Side-chain swaps in a minibinder against elongation factor Ts

The target is elongation factor Ts from Bacillota, possibly a single domain of it.

Target sequence: MAITAAMVKDLREKTGAGMMDCKKALTAVDGDVAKAIDYLREKGIAKAEKKAGRVAAEGAVTAYVSEDAKVGALVEINCETDFAAGNDQFRTLTAKVAKHIADVKPADLDALNNSEIDGKKVSDLITEATATIGEKISLRRFVCYQTEGRLASYIHMGGKIGVLVNLTGGDAELGKDVAMQIAAAAPAAINRDGVDAAALEHEKEVLRKQAEEEGKPAKIIERMVEGRINKFYKEVCLNEQVFVKDPDKTIQDILGDTVVTEFTRFQLGEGIEKKQEDFAAEVKAQMQ

Starting minibinder sequence: EAERFRFTVRRLRRLMRRVLRNGNSSDALELFRYLMRLYNRAGPRGRRELKRLIREFVRLYFQ

Computed backbone of the complex, before any changes:
């Protein structure tokens, strides 16, 4: 059967596949459009598997919080470009996955990937999106919270940063303010007890070396480090941070009797290898 | 001292405009952390000016 340009164009419009791939599919199935669609999906799945080694640091962080604010999820799904991240299919997928996490509460990423939305595995939905969009799509990480208090979320710039926070009470405005603070200032912990011991020791060593470079006597260096570490705690502990919306207050001040019990902050693409940026160097230069 | 502080404020406004223009999340985080450090170290007069800058940045960045 001769495959016409009109047939190829029609298949491309229906599937989004490249013109050569559409021609190959129609040729392989003797012009049967339904079979050509199936052929393209099978080939696209194989291409998606080959793309698994590519770097995908774009995408979106997406949140879902139930109407009663008792169950919620935060998920990062990556793609290769900002263009794909703005695609309606991608956005629909990320929203669907976020709500699904809250509904089924998977224990880990494997459980999530093997769970089903409308009879289809989440891993298969990711593979199909990769095939259709033509970029590596990765379901990278998630959290799911349940609470007797209140959950709050904050999504910045269409998913560049996402926060999910669990509070023992308060109103929606307090929850939003705390979530926005976490997005803005990226605390490492809620309280001093939660600061990672390795991170604390690293900070002490940096401060110790700074005191040595200032020429301080060895006998007072440890006392100086102790005093300087308090400033470190005020930077990385949520409850001690200056509230960016009202710097006269700390987060502890706006919380009152309310307690933050857990939070997660995802910055899109963080921890995925990239080239260094100039902005941090400029900020550091201004500190001198 | 007043001149040095005024120079710092001009630089901060340039950094704020750049972050607002490009929307870079890592740059915004660095700037927020820097502003908080400055606020914690500043005296009453410096805090008033920094408070205005921080409020302005928060309003525009989180719109």
């Amino acid at each position: 059967m001769a495959i016409t340009a009109a047939m190829v164009k029609d298949l491309r419009e229906k599937t989004g596949a490249g013109m050569m791939d559409c021609k190959k599919a129609l040729t392989a199935v003797d012009g049967d459009v339904a079979k050509a669609i199936d052929y393209l999906r099978e080939k696209g799945i194989a291409k998606a598997e080959k793309k698994a080694g590519r770097v995908a640091a774009e995408g979106a962080v997406t949140a879902y919080v139930s109407e009663d604010a008792k169950v919620g999820a935060l998920v990062e799904i990556n793609c290769e470009t900002d263009f794909a991240a703005g695609n309606d299919q991608f956005r629909t997928l990320t929203a669907k996955v976020a709500k699904h996490i809250a509904d089924v509460k998977p224990a880990d990423l494997d459980a999530l990937n093997n769970s089903e939305i409308d009879g289809k595995k989440v891993s298969d939905l990711i593979t199909e999106a990769t095939a259709t969009i033509g970029e590596k799509i990765s379901l990278r990480r998630f959290v799911c919270y349940q609470t007797e208090g209140r959950l709050a979320s904050y999504i910045h710039m269409g998913g560049k940063i996402g926060v999910l926070v669990n509070l023992t009470g308060g109103d929606a405005e307090l929850g939003k303010d705390v979530a926005m603070q976490i997005a803005a200032a990226a605390p490492a912990a809620i309280n001093r007890d939660g600061v990672d011991a390795a991170a604390l020791e690293h900070e002490k060593e940096v401060l110790r070396k700074q005191a040595e470079e200032e020429g301080k006597p060895a006998k007072i260096i440890e006392r100086m480090v102790e005093g300087r570490i308090n400033k470190f705690y005020k930077e990385v502990c949520l409850n001690e941070q200056v509230f960016v919306k009202d710097p006269d207050k700390t987060i502890q001040d706006i919380l009152g009797d309310t307690v933050v019990t857990e939070f997660t902050r995802f910055q899109l693409g963080e921890g995925i290898e990239k080239k260094q940026e100039d902005f941090a160097a400029e900020v550091k230069a201004q500190m001198q | 001292e007043a001149e040095r502080f005024r120079f710092t404020v001009r630089r901060l406004r340039r950094l704020m405009r750049r972050v607002l223009r490009n929307g870079n999340s890592s740059d915004a985080l660095e700037l927020f952390r820097y502003l908080m450090r400055l606020y914690n170290r500043a005296g009453p007069r410096g805090r008033r000016e920094l408070k205005r800058l921080i409020r302005e940045f928060v309003r525009l960045y989180f719109q």

All structures and effects described here come from computation, and none has been measured experimentally.

1. D27->A is predicted to improve binding greatly over the starting design. In binder helix 2, the aspartate contacts only target F279, whereas alanine fits against target F279, A280 and V283. The pose shifts, and binder V19 also reaches target V283. This nonpolar helical face probably accepts a methyl group more readily than a carboxylate, which is costly to bury. The mutant becomes the running best.

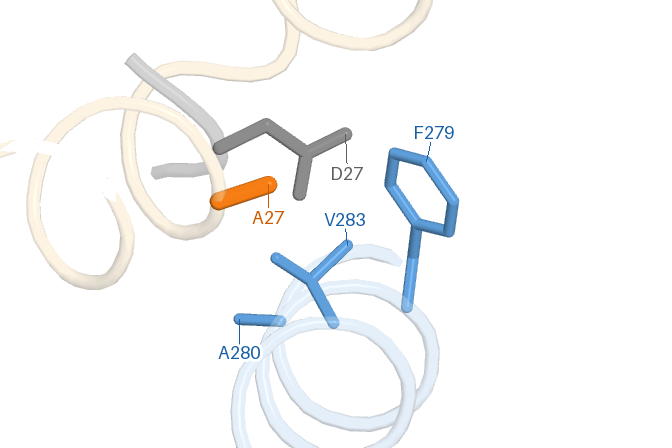
D27->A is shown with the old side chain in gray, the new one in orange, and target F279, A280 and V283 in blue. Each close-up shows one of several predicted models, with close polar atoms joined by dashes; a bond that most other predictions lack is treated as absent in the text.

2. S26->E is computed to be unfavorable relative to the running best. The serine, in binder helix 2, hydrogen-bonds to target Q267, while glutamate only grazes target A280. Neighboring binder S25 also loses its packing against target I161 and Q267. The longer, charged side chain appears to unseat this end of the helix, and the swap is dropped.

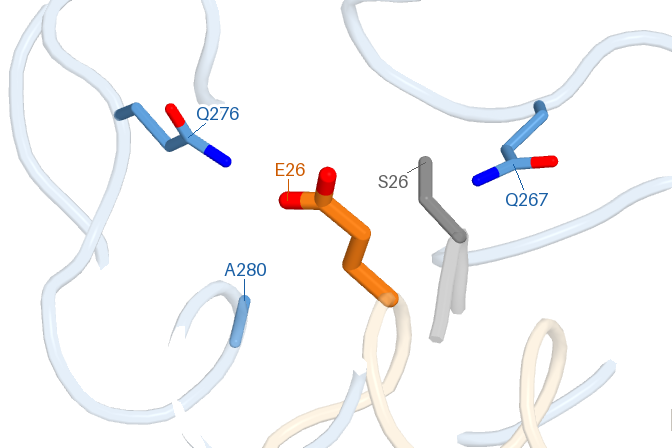
S26->E is shown with target Q267, Q276 and A280.

3. Y61->H + F62->W is predicted to be deleterious. At the end of binder helix 3, histidine trades the tyrosine's hydrogen bond to the target A183 backbone for one to target H156. Tryptophan keeps the phenylalanine's contacts with target Y154 and M180 and adds H156, I161, A183 and A184. However, binder S25 and S26 lose their hold on target Q267, which may offset the broader packing. Neither swap can be blamed alone, and the pair is discarded.

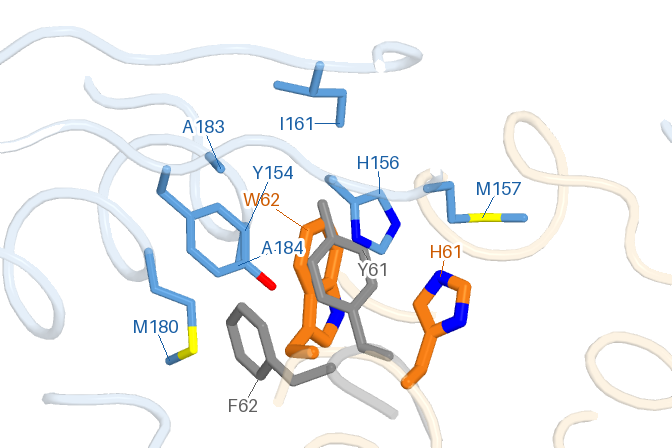
Y61->H + F62->W is shown with target Y154, H156, M157 and M180.

4. Y34->L + F62->W is predicted to impair binding severely. Tryptophan again spreads across the target surface around Y154. In binder helix 2, leucine rests against target Q286 and M287 but lacks a hydroxyl, and the tyrosine's hydrogen bond to the M287 backbone disappears. Binder R11 also loses its bond to the target Q286 backbone. A looser grip on the target's C-terminal end is a plausible cause, and the running best stands.

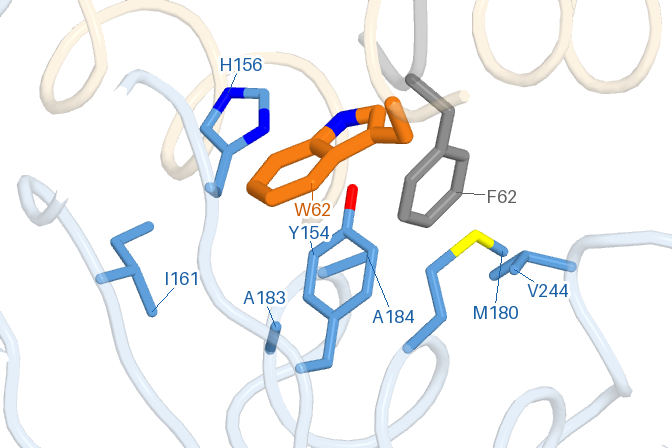
F62->W appears among target Y154, H156, I161, M180 and A184.

5. L15->A is computed to be strongly unfavorable. The leucine in binder helix 1 only brushes target V283, Q286 and M287, and alanine makes no persistent contact, so the direct loss seems too small to explain the effect. Binder V19 and A27 also lose contact with target V283 and A280, respectively, suggesting that leucine's bulk supports the surrounding packing. Leucine is retained.

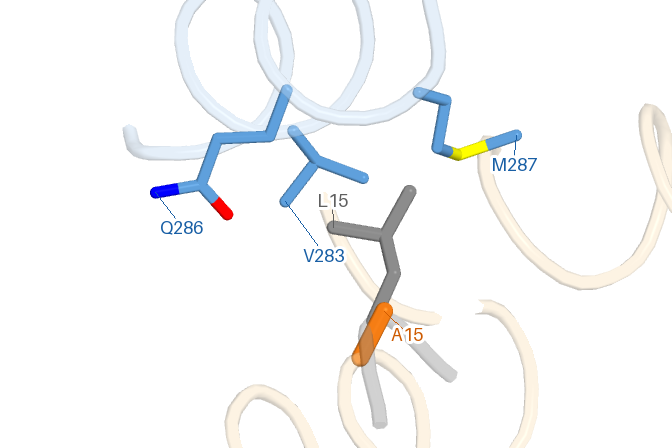
L15->A is shown opposite target V283, Q286 and M287.

6. For L29->T + Y61->H, the predicted effect is deleterious. The leucine in binder helix 2 lies against target A185 and A186, whereas threonine hydrogen-bonds to target R265. Histidine again bonds to target H156 in place of the A183 backbone. The new polar contacts may not repay the lost nonpolar packing. Both mutants carrying H61 so far fare worse, though neither isolates it, and the pair is set aside.

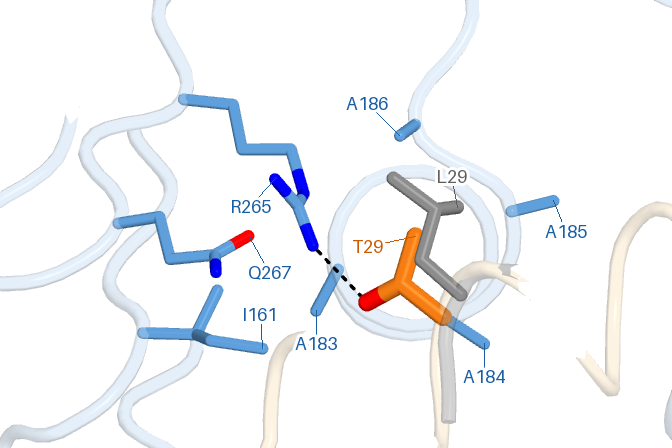
L29->T is shown with target A185, A186 and R265.

7. V19->W + I54->D is predicted to be highly deleterious. In the running best, V19 of helix 1 contacts target F279 and V283, and I54 of helix 3 contacts target V244 and P247. The mutant cannot be placed reliably on the target, so its contacts are unknown. Crowding by tryptophan or a charge at a nonpolar site could each be responsible. Neither swap is kept.

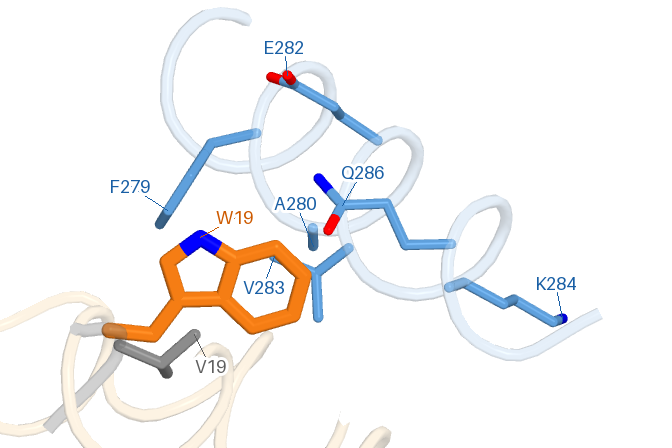
V19->W is overlaid on the earlier design's pose, near target F279, E282 and V283.

8. R11->K + G23->T is computed to be very unfavorable. Lysine in binder helix 1 preserves the hydrogen bond to the target Q286 backbone, and binder loop position 23 only skims target M157 before and after. These contacts do not explain the result. Binder S25 and S26 do lose target Q267, so threonine may distort a loop that relies on glycine's flexibility, but its role is not isolated. The running best is unchanged.

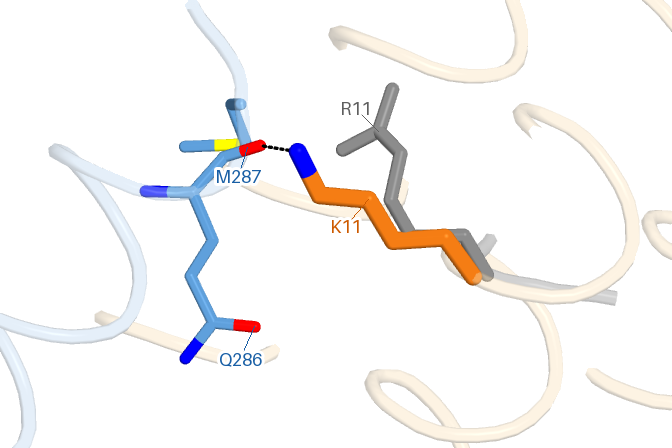
R11->K is shown beside target Q286 and M287.

9. S25->V + F62->W is predicted to be beneficial. Near the start of binder helix 2, valine contacts target K160 and I161, where serine met I161 and Q267. Tryptophan extends the phenylalanine's footprint from target Y154 and M180 to H156, I161, A183 and A184, and its backbone hydrogen-bonds to Y154. Binder L29 also moves onto target I161. This nonpolar cluster may outweigh the lost bond between binder S26 and target Q267. Since W62 also occurs in less favorable mutants, credit belongs to the pair, which joins A27 in the new running best.

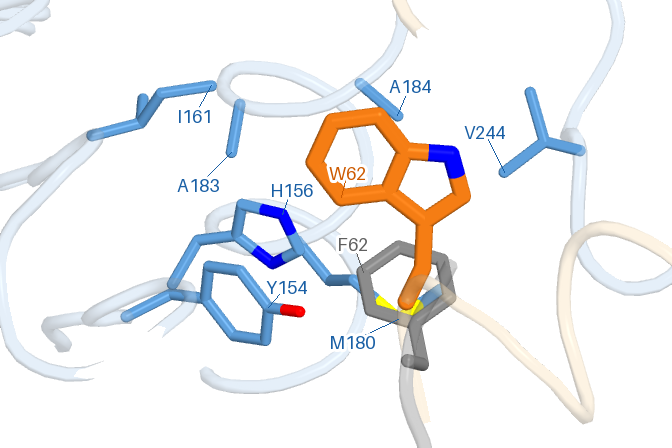
F62->W is shown against target Y154, H156, I161, M180, A183 and A184.

10. A28->G + R33->Q is predicted to impair binding. Both positions lie in binder helix 2, where neither A28 nor G28 keeps a stable target contact. Glutamine gives up the arginine's salt bridge to target E235 and only lightly meets target A184, A185 and A186. Binder R37 loses its own bridge to that glutamate, although binder R41 gains one. Reduced charge pairing or a helix weakened by glycine could account for the result, and the mutant is dropped.

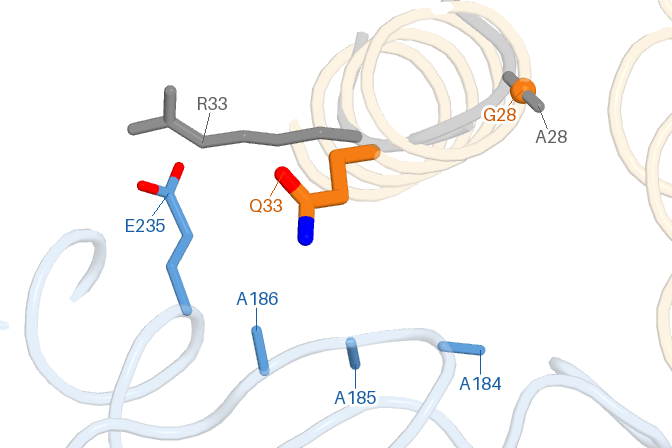
A28->G + R33->Q is shown with target A184, A185, A186 and E235.

11. With L29->W, the computed effect is strongly unfavorable. The leucine in binder helix 2 sits against target I161, while tryptophan loses that contact and makes only glancing ones with target A184 and A185. The rigid indole is probably too large to take leucine's place, so the added bulk yields less packing. L29 stays.

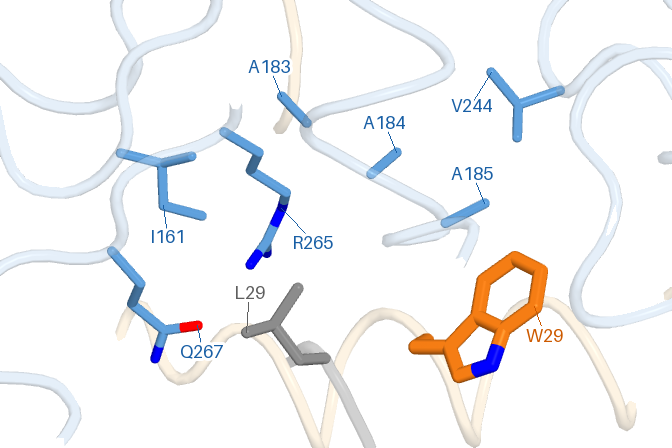
L29->W appears with target I161, A184 and A185.

12. R41->W + W62->T is predicted to be severely deleterious. R41 in binder helix 2 scarcely reaches target K231, whereas binder W62 covers the broad patch around target Y154, I161 and M180. No dependable arrangement emerges for the mutant. Threonine is likely too small to cover that patch, although a cost from W41 cannot be excluded. Both swaps are rejected.

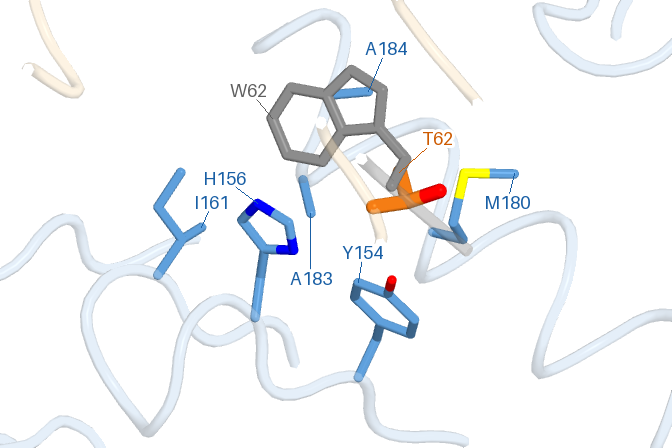
W62->T is shown with target Y154, H156, I161 and M180.

13. Y39->K + V58->Y is predicted to impair binding sharply. Y39 in binder helix 2 lies against target V242 and P247 and hydrogen-bonds to the P247 backbone, while V58 in binder helix 3 contacts target V244. The mutant's placement is too uncertain to assign contacts. Lysine may forfeit the ring's packing, and tyrosine may overfill the valine's space. The running best is retained.

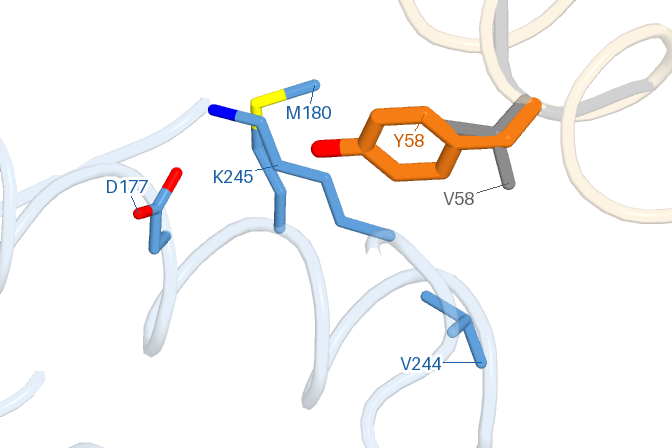
V58->Y is shown near target D177, M180, V244 and K245.

14. V19->H + F32->I is computed to be highly unfavorable. Binder V19 normally meets target F279 and V283, and F32 in binder helix 2 spans target A184 and V244. This mutant also yields no trustworthy model of the complex. Both larger rings tried at position 19 accompany this result, consistent with limited room, but each comes with a second swap. Here isoleucine may also lack the phenylalanine's reach. Neither swap is carried forward.

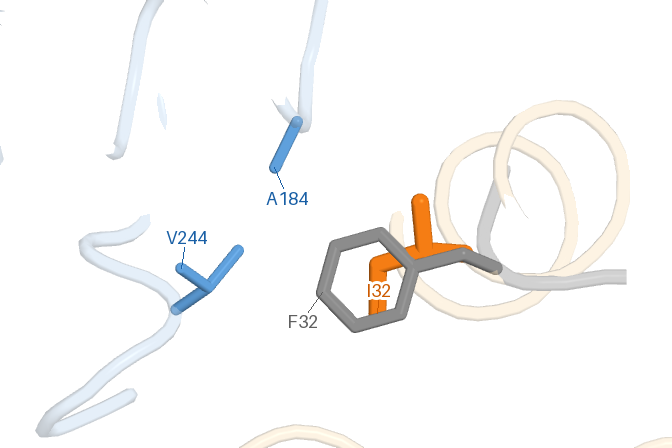
F32->I is shown with target A184 and V244.

15. N22->T is predicted to be about neutral. At the end of binder helix 1, both side chains rest against target F279, although binder V19 loses its contact with target V283 in the mutant. Either small polar residue appears adequate here, and the running best keeps asparagine.

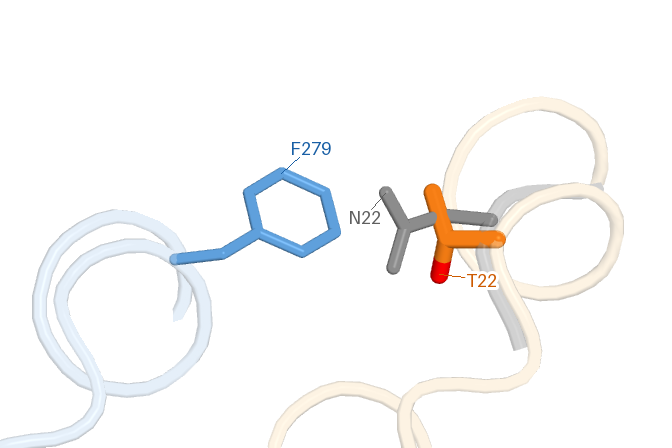
N22->T is shown beside target F279.

16. Y34->L is predicted to be strongly deleterious. As in mutant 4, leucine contacts target Q286 and M287 without the tyrosine's hydrogen bond to the M287 backbone. Binder V19 and A27 lose target V283, and binder L31 loses target M287. This time the swap is isolated, and its cost suggests that tyrosine helps hold the target's C-terminal helix against the binder. Y34 is kept.

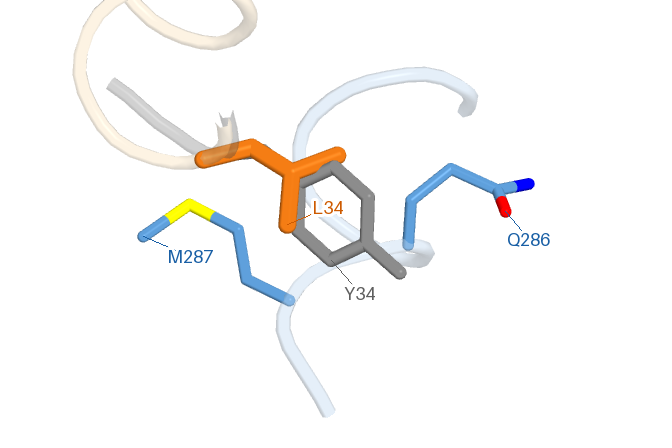
Y34->L is shown with target Q286 and M287.

The best design overall is mutant 9, which carries S25->V + D27->A + F62->W and is predicted to bind far better than the starting design.

Final sequence: EAERFRFTVRRLRRLMRRVLRNGNVSAALELFRYLMRLYNRAGPRGRRELKRLIREFVRLYWQ

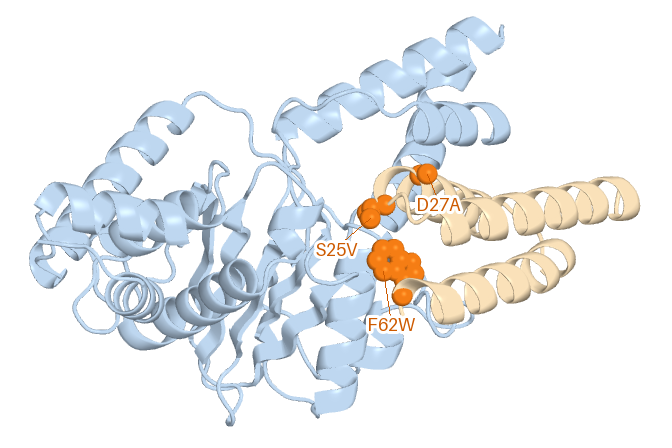
The final complex is shown with the target in pale blue, the binder in pale orange, and the side chains changed by S25->V + D27->A + F62->W as orange spheres.

Against the target's C-terminal helix, the predictions favor a small nonpolar residue at binder position 27, facing target F279, A280 and V283. They also favor aliphatic side chains at binder positions 15 and 19, and a tyrosine at 34 that can bond to the target M287 backbone. Around target Y154, I161 and M180, they favor binder V25 and W62 together, with leucine at 29. Less directly, paired swaps support keeping binder F32, Y39, I54 and V58 near the target loop bearing V244 and P247, and binder R33 alongside R37 opposite target E235.

The predictions argue against acidic side chains at binder positions 26 and 27, alanine at 15, tryptophan at 29 and leucine at 34. With less certainty, they also disfavor large rings at 19 and 58 and a small side chain at 62.